The site considered here, on a bacterial VapC family toxin of a type II toxin-antitoxin system, poses a mixed chemical problem. A binder must cover nonpolar side chains, accommodate the acidic residues among them, and satisfy exposed backbone groups that would otherwise bond to water.

Target sequence: MSIIYLDTSALLKQYIGEPGAEDVEQLIDKADGTGTVEVTKAEIASAMSRTMRAGMISPDEGQDAWKEFLKDWPFITVLVVSTRLVERAASLAWKYRLRGYDAVHLAASMLWQETLTAPVTLATFDRELWLAGGETGMSVWPEGLVT

Starting minibinder, 92 residues: SRFEESYERMIERLEEFLEEVSEFDEDDPEDVEELLREVVAFLRMFPFAARLSDEVKEAIREFLEDKGEPDPDYFRKLREVLKRLIDELKSR

Predicted complex (target, then binder):
């Protein structure tokens, strides 16, 4: 059983023309389940808005990306932001010096793996999250993101 | 989209589990145990999913916590949980 947790950096590559998009597509194609956390929707919106304001994509391209994301959203497992998750995230933020949302992503992926009693792969292109994920003993993707 | 394809495969796997559980076979207890392990592992994906109804999540959670020995009543409960989950996932 192949279960993939995608943080915002990994998920965003499906909608914004960035390197690594094909690798993410192949990862999802082989997955038995894909998931993320409720707050990822807000992060995707923020990232698309920021990319538009920076002039890296046009307003029309940003709107199209958002519409495509919204079409996909019902098909992704969305984990609840519970008090238990937030408490775990706070602990991880202190231990690994993570930003709040990175700690939420790590906490969500770990709690999901604990509930499944089966491996969950954390897919991220964020170096700090990738390193922290590996230190917790989770499988992290892509392999070798940080040498 | 590849997410939609992955979601469809998940539903198809749950439907295969429902069919196999409905065709309970007493000839090979090791095959039954392996099937149940796989089905239970899949069911554990869902109790904390934000977009499932509370009724379906509770039904799954109750089944997972009440792990008795496999018997006709256990399989009937499992079939009911699988059917309710599949119906909800397809309604999206």

All structures and binding changes described here are computed predictions, not measurements.

Initially, the binder's first helix lies against target I28, D29 and F75, its second helix meets target M1, I3 and L116, and the following loop pairs with the backbone of target V78 and V80. Each mutant is compared with its parent, the best design so far, and mutations always refer to the binder.

## Mutant 1: positions 6 and 13

Predicted engagement of the target wanes sharply with S6->E + R13->K. In the parent, S6 only grazes target I28, A31, G33 and T34, and R13 has no steady contact. Glutamate may be too large or too charged for position 6, but the mutant cannot be placed reliably, leaving the cause uncertain.

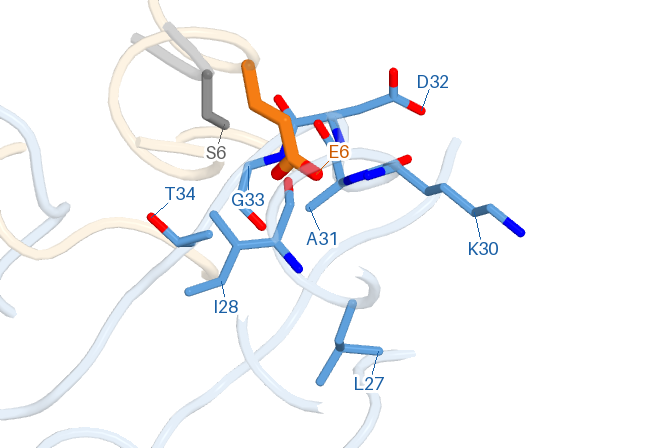
S6->E laid onto the parent's pose near target I28, A31 and T34, with the old side chain gray, the new orange and target residues blue. These views use one predicted model apiece and draw its polar contacts as dashes; the discussion ignores those that don't recur across predictions.

## Mutant 2: positions 2, 13 and 49

According to the prediction, R2->K + R13->I + A49->M makes the binder far worse at holding the target. The parent's R2 forms a salt bridge with target D29, while its A49 lightly touches target T77, V78 and V80. Lysine preserves the charge, but without a dependable pose the loss cannot be traced.

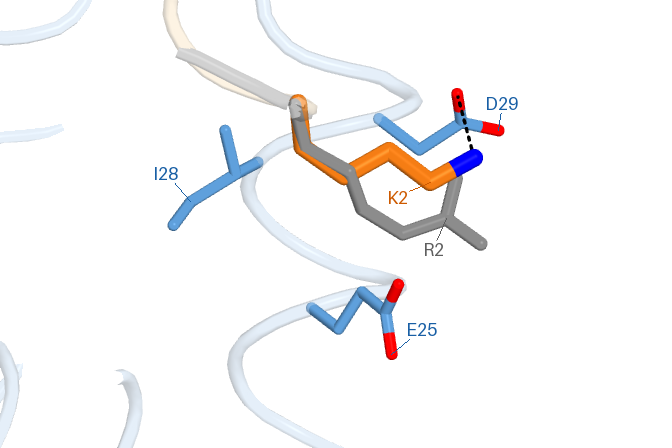
R2->K beside target E25, I28 and D29.

## Mutant 3: positions 4 and 45

The modelled interface after E4->Y + M45->L is plausibly less stable. Binder position 4 still rests on target F75, and L45 keeps target I3 and L116 while adding W112. Elsewhere, binder F48 loses target L79, and binder F3 trades target T34 for L6. These mixed changes offer no clear explanation.

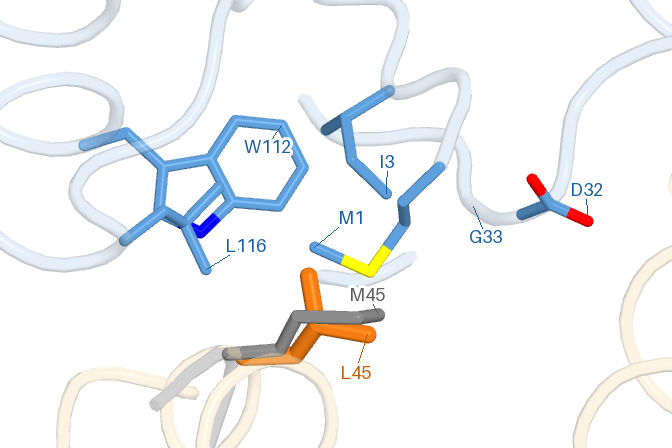
M45->L among target I3, W112 and L116.

## Mutant 4: positions 50 and 51

For A50->E + R51->G, the computed verdict is strongly unfavorable. Glutamate brings a negative charge close to target E38, and glycine removes the arginine's hydrogen bonds to the backbone of target W73, P74 and I76. Binder F48 also loses its backbone bond to target V80. Repulsion and a loosened loop may both contribute.

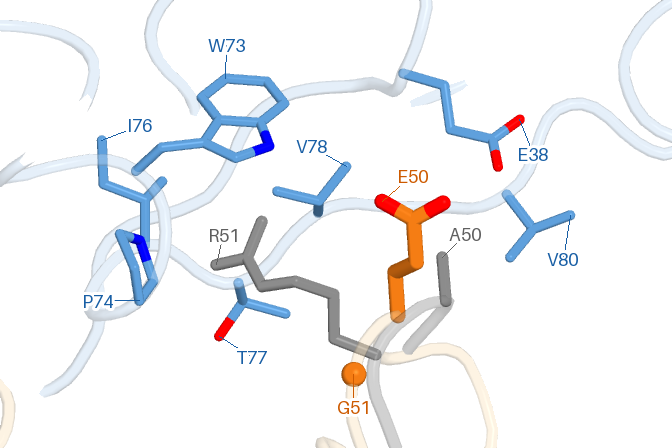
A50->E + R51->G near target E38, W73, P74 and V78.

## Mutant 5: positions 4 and 49

The prediction flags E4->P + A49->K for a possible large loss of affinity. The binder adopts a different pose, with position 4 leaving target F75 for M1 and D32, and K49 only skimming target P74 to T77. Proline may disturb the first helix, although its effect is not isolated.

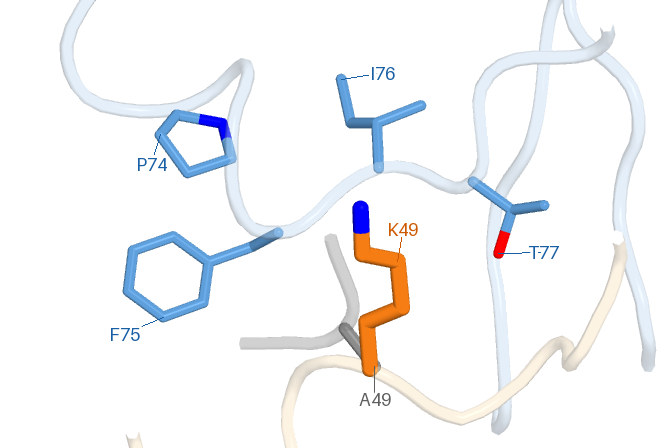
A49->K near target P74 to T77, with the old binder laid onto the new pose.

## Mutant 6: positions 4, 7 and 48

With E4->K + Y7->H + F48->M, the binder is predicted to bind more tightly, and this mutant becomes the parent. Binder positions 4 and 7 remain on target F75. M48 retains target L79 and the backbone bond to V80, but exchanges T115 for L111 and W112. Flexible methionine may fit this nonpolar patch better than a rigid ring, and lysine may suit the acidic surroundings of the first helix. No single mutation can be credited.

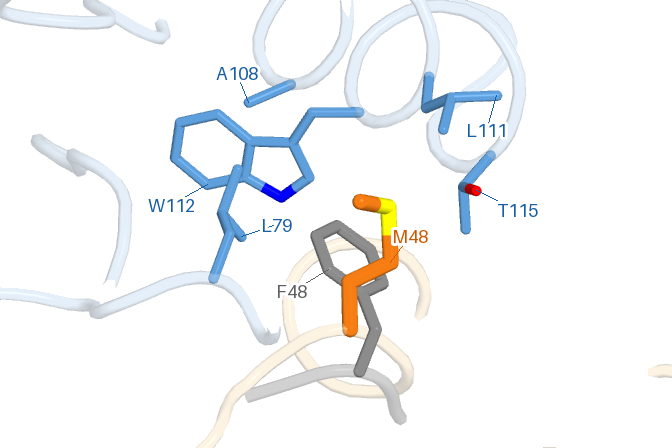
F48->M among target L79, L111, W112 and T115.

## Mutant 7: positions 2 and 6

Modelled engagement wanes with R2->H + S6->F. The arginine's salt bridges to target E25 and D29 give way to a hydrogen bond with D29. Phenylalanine covers target A31 to T34, but binder R9 loses its bonds to the backbone of target I28 and D29. The added packing apparently fails to repay these polar losses.

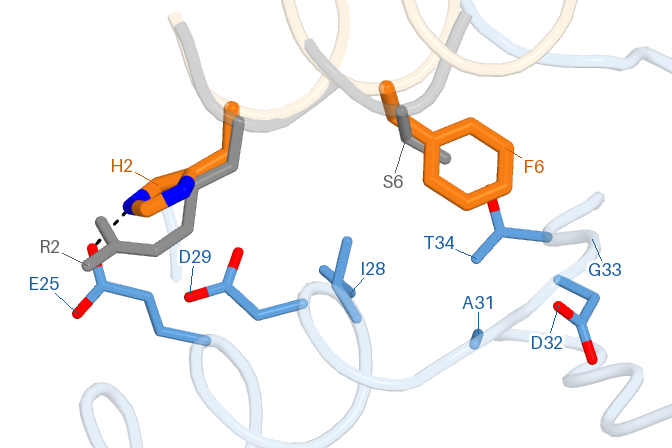
R2->H + S6->F beside target E25, D29 and A31 to T34.

## Mutant 8: positions 6 and 51

According to the prediction, S6->P + R51->E leaves the binder much worse at holding the target. The pose changes, bringing P6 against target I3, G33 and W112. Binder E51 merely brushes target F75, whereas arginine bonded to the backbone of W73 and I76. Glutamate cannot donate such bonds, and proline probably strains the helix.

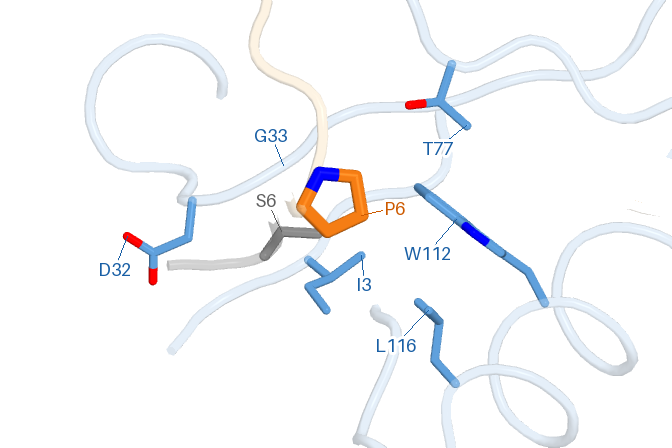
S6->P near target I3, G33 and W112, with the old binder laid onto the new pose.

## Mutant 9: positions 44 and 50

After R44->I + A50->V, the modelled interface is plausibly far less stable. Isoleucine still lies on target T115 and L116 but forfeits the hydrogen bond to T117, and binder M45 loses its backbone hydrogen bond to target W112. Valine keeps the alanine's contacts, although its branching may crowd the loop.

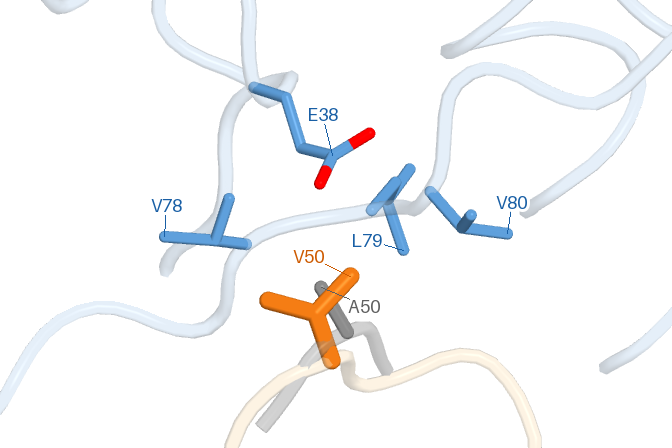
A50->V against target E38, V78 and V80.

## Mutant 10: positions 3, 7 and 40

For F3->L + H7->Y + V40->L, the computed verdict is neutral, and the parent is retained. Binder L3 keeps target I28, D72 and I76 but gives up L6, L11 and Q14. Binder Y7 stays on target F75, position 40 remains without steady contact, and binder R44 loses its bond to target T117. Neither that bond nor the ring at position 3 appears indispensable.

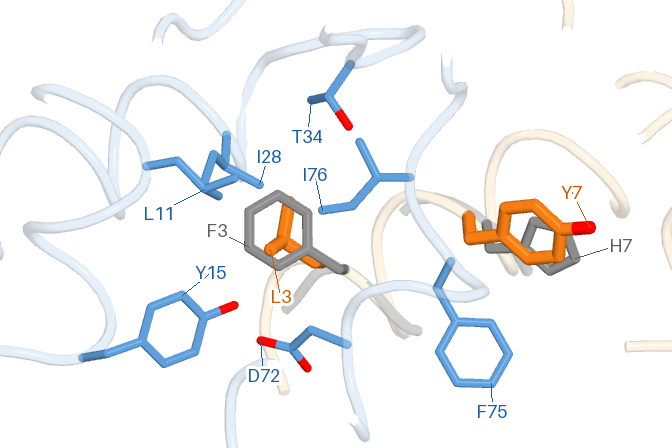
F3->L + H7->Y near target I28, D72, F75 and I76.

## Mutant 11: positions 48 and 50

The prediction for M48->V + A50->L signals a possible steep fall in affinity. Valine loses target L111 and W112, along with the backbone bond to V80, suggesting that it is too short for this patch. Leucine preserves the alanine's contacts, but its bulk could also displace the loop.

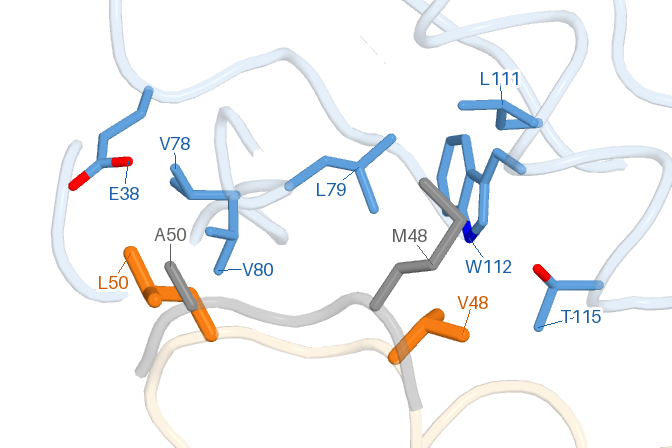
M48->V + A50->L near target V78, V80, L111 and W112.

## Mutant 12: positions 1, 4 and 92

With S1->F + K4->M + R92->M, the binder is expected to bind much more loosely. Its first residue trades a hydrogen bond to target D72 for packing against E68 and K71, and its last loses a bond to the backbone of target P74. Binder M4 still meets target F75. Lost hydrogen bonds and reduced positive charge are both plausible causes.

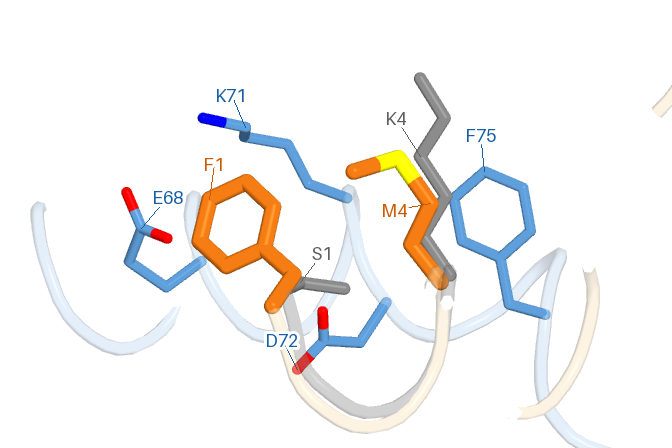
S1->F + K4->M beside target E68, K71, D72 and F75.

## Mutant 13: positions 7 and 50

Predicted engagement declines with H7->F + A50->E. Binder position 7 keeps target F75, and position 50 keeps its backbone pairing with target V78. The evident difference is a carboxylate beside target E38, as in mutant 4, making repulsion the likeliest explanation.

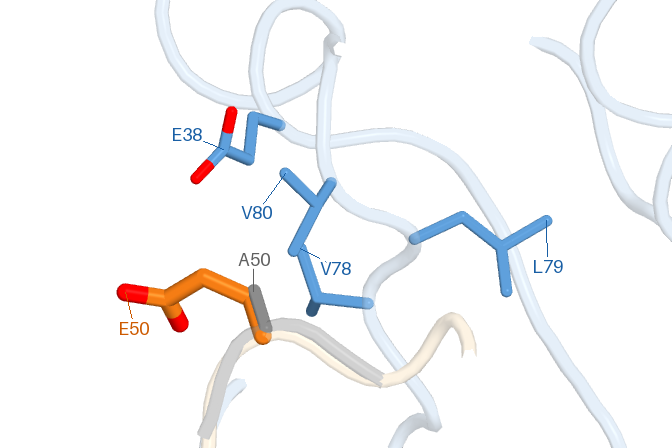
A50->E beside target E38, V78 and V80.

## Mutant 14: positions 3 and 41

According to the prediction, F3->L + A41->I makes the binder better at holding the target, and both mutations pass into the new parent. Where alanine scarcely reached the target, isoleucine sits against M1 and A118, and binder M45 gains packing with target W112. Binder L3 contacts target I28, T34, D72 and I76. Since F3->L also occurs in the neutral mutant 10, A41->I is the likelier contributor, though it is never tested alone.

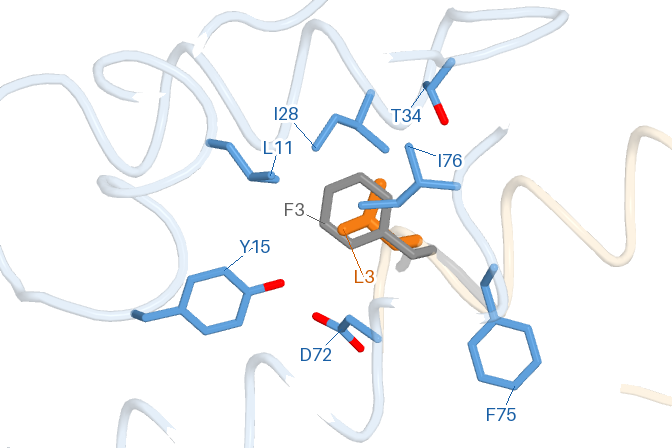
F3->L among target I28, T34, D72 and I76.

## Mutant 15: positions 1, 6 and 38

The modelled interface after S1->M + S6->R + E38->K is plausibly much less stable. Arginine bonds to the backbone of target A31 and D32, but binder R9 loses its bond to target I28. Methionine cannot replace the serine's hydrogen bond to target D72, and binder position 38 leaves target M1. These losses seem to outweigh the new bonds.

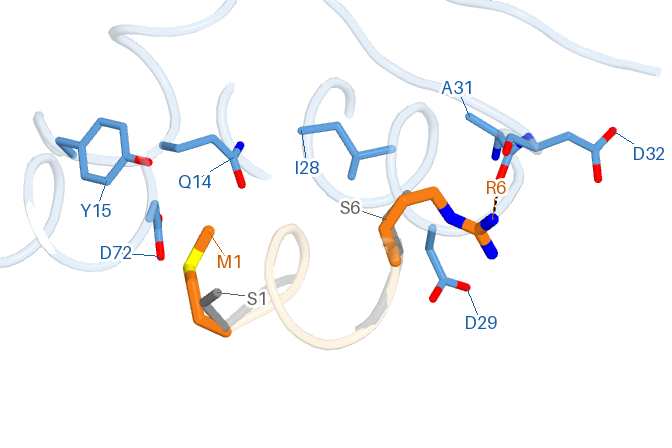
S6->R + S1->M near target A31, D32 and D72.

## Mutant 16: positions 44 and 50

For R44->K + A50->S, the computed verdict is neutral, so the parent stands. Lysine reproduces the arginine's contacts with target T115, L116 and T117. Serine maintains the backbone pairing with target V78 and adds a side-chain bond to that backbone. Both conservative changes appear tolerated.

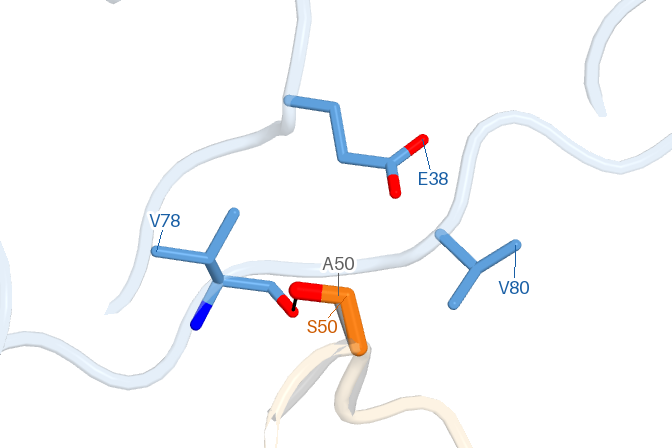
A50->S beside target E38, V78 and V80.

## The resulting design and the demands of the site

The best design overall is mutant 14, carrying F3->L + E4->K + Y7->H + A41->I + F48->M. Its interface is confidently modelled, and its predicted binding is far better than that of the starting design.

Final sequence: SRLKESHERMIERLEEFLEEVSEFDEDDPEDVEELLREVVIFLRMFPMAARLSDEVKEAIREFLEDKGEPDPDYFRKLREVLKRLIDELKSR

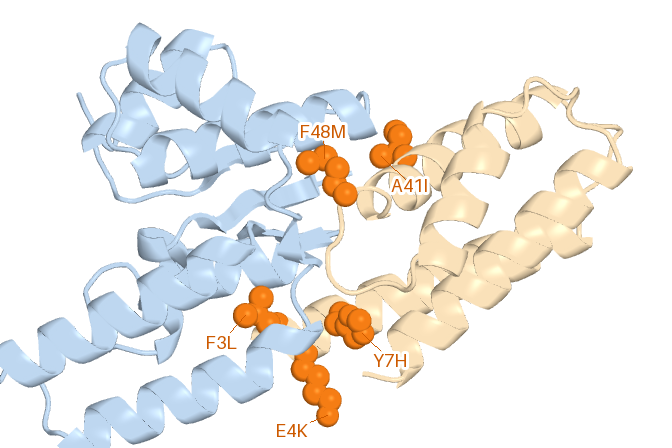
The final complex, with the target pale blue, the binder pale orange and side chains that differ from the start as orange spheres.

Because every mutant combines mutations, preferences at individual positions remain inferences. The predictions favor a binder loop paired with the backbone of target V78 and V80. It carries a long, flexible nonpolar residue at 48 to reach target L111 and W112, alanine or serine at 50, and arginine at 51 to donate hydrogen bonds to the target backbone. On the second helix, they favor isoleucine at 41, methionine at 45, and arginine or lysine at 44.

Around the first helix, they favor serine at 1 for target D72, arginine at 2 for target E25 and D29, and leucine or phenylalanine at 3. Binder K4 and H7 cover target F75, while binder R9, never varied, bonds to the target backbone. The predictions disfavor acidic or bulky residues at 50, proline in the first helix, and nonpolar replacements at the termini. Serine is best kept at 6, since every mutant that replaces it is predicted to bind less well, even when it gains contacts there.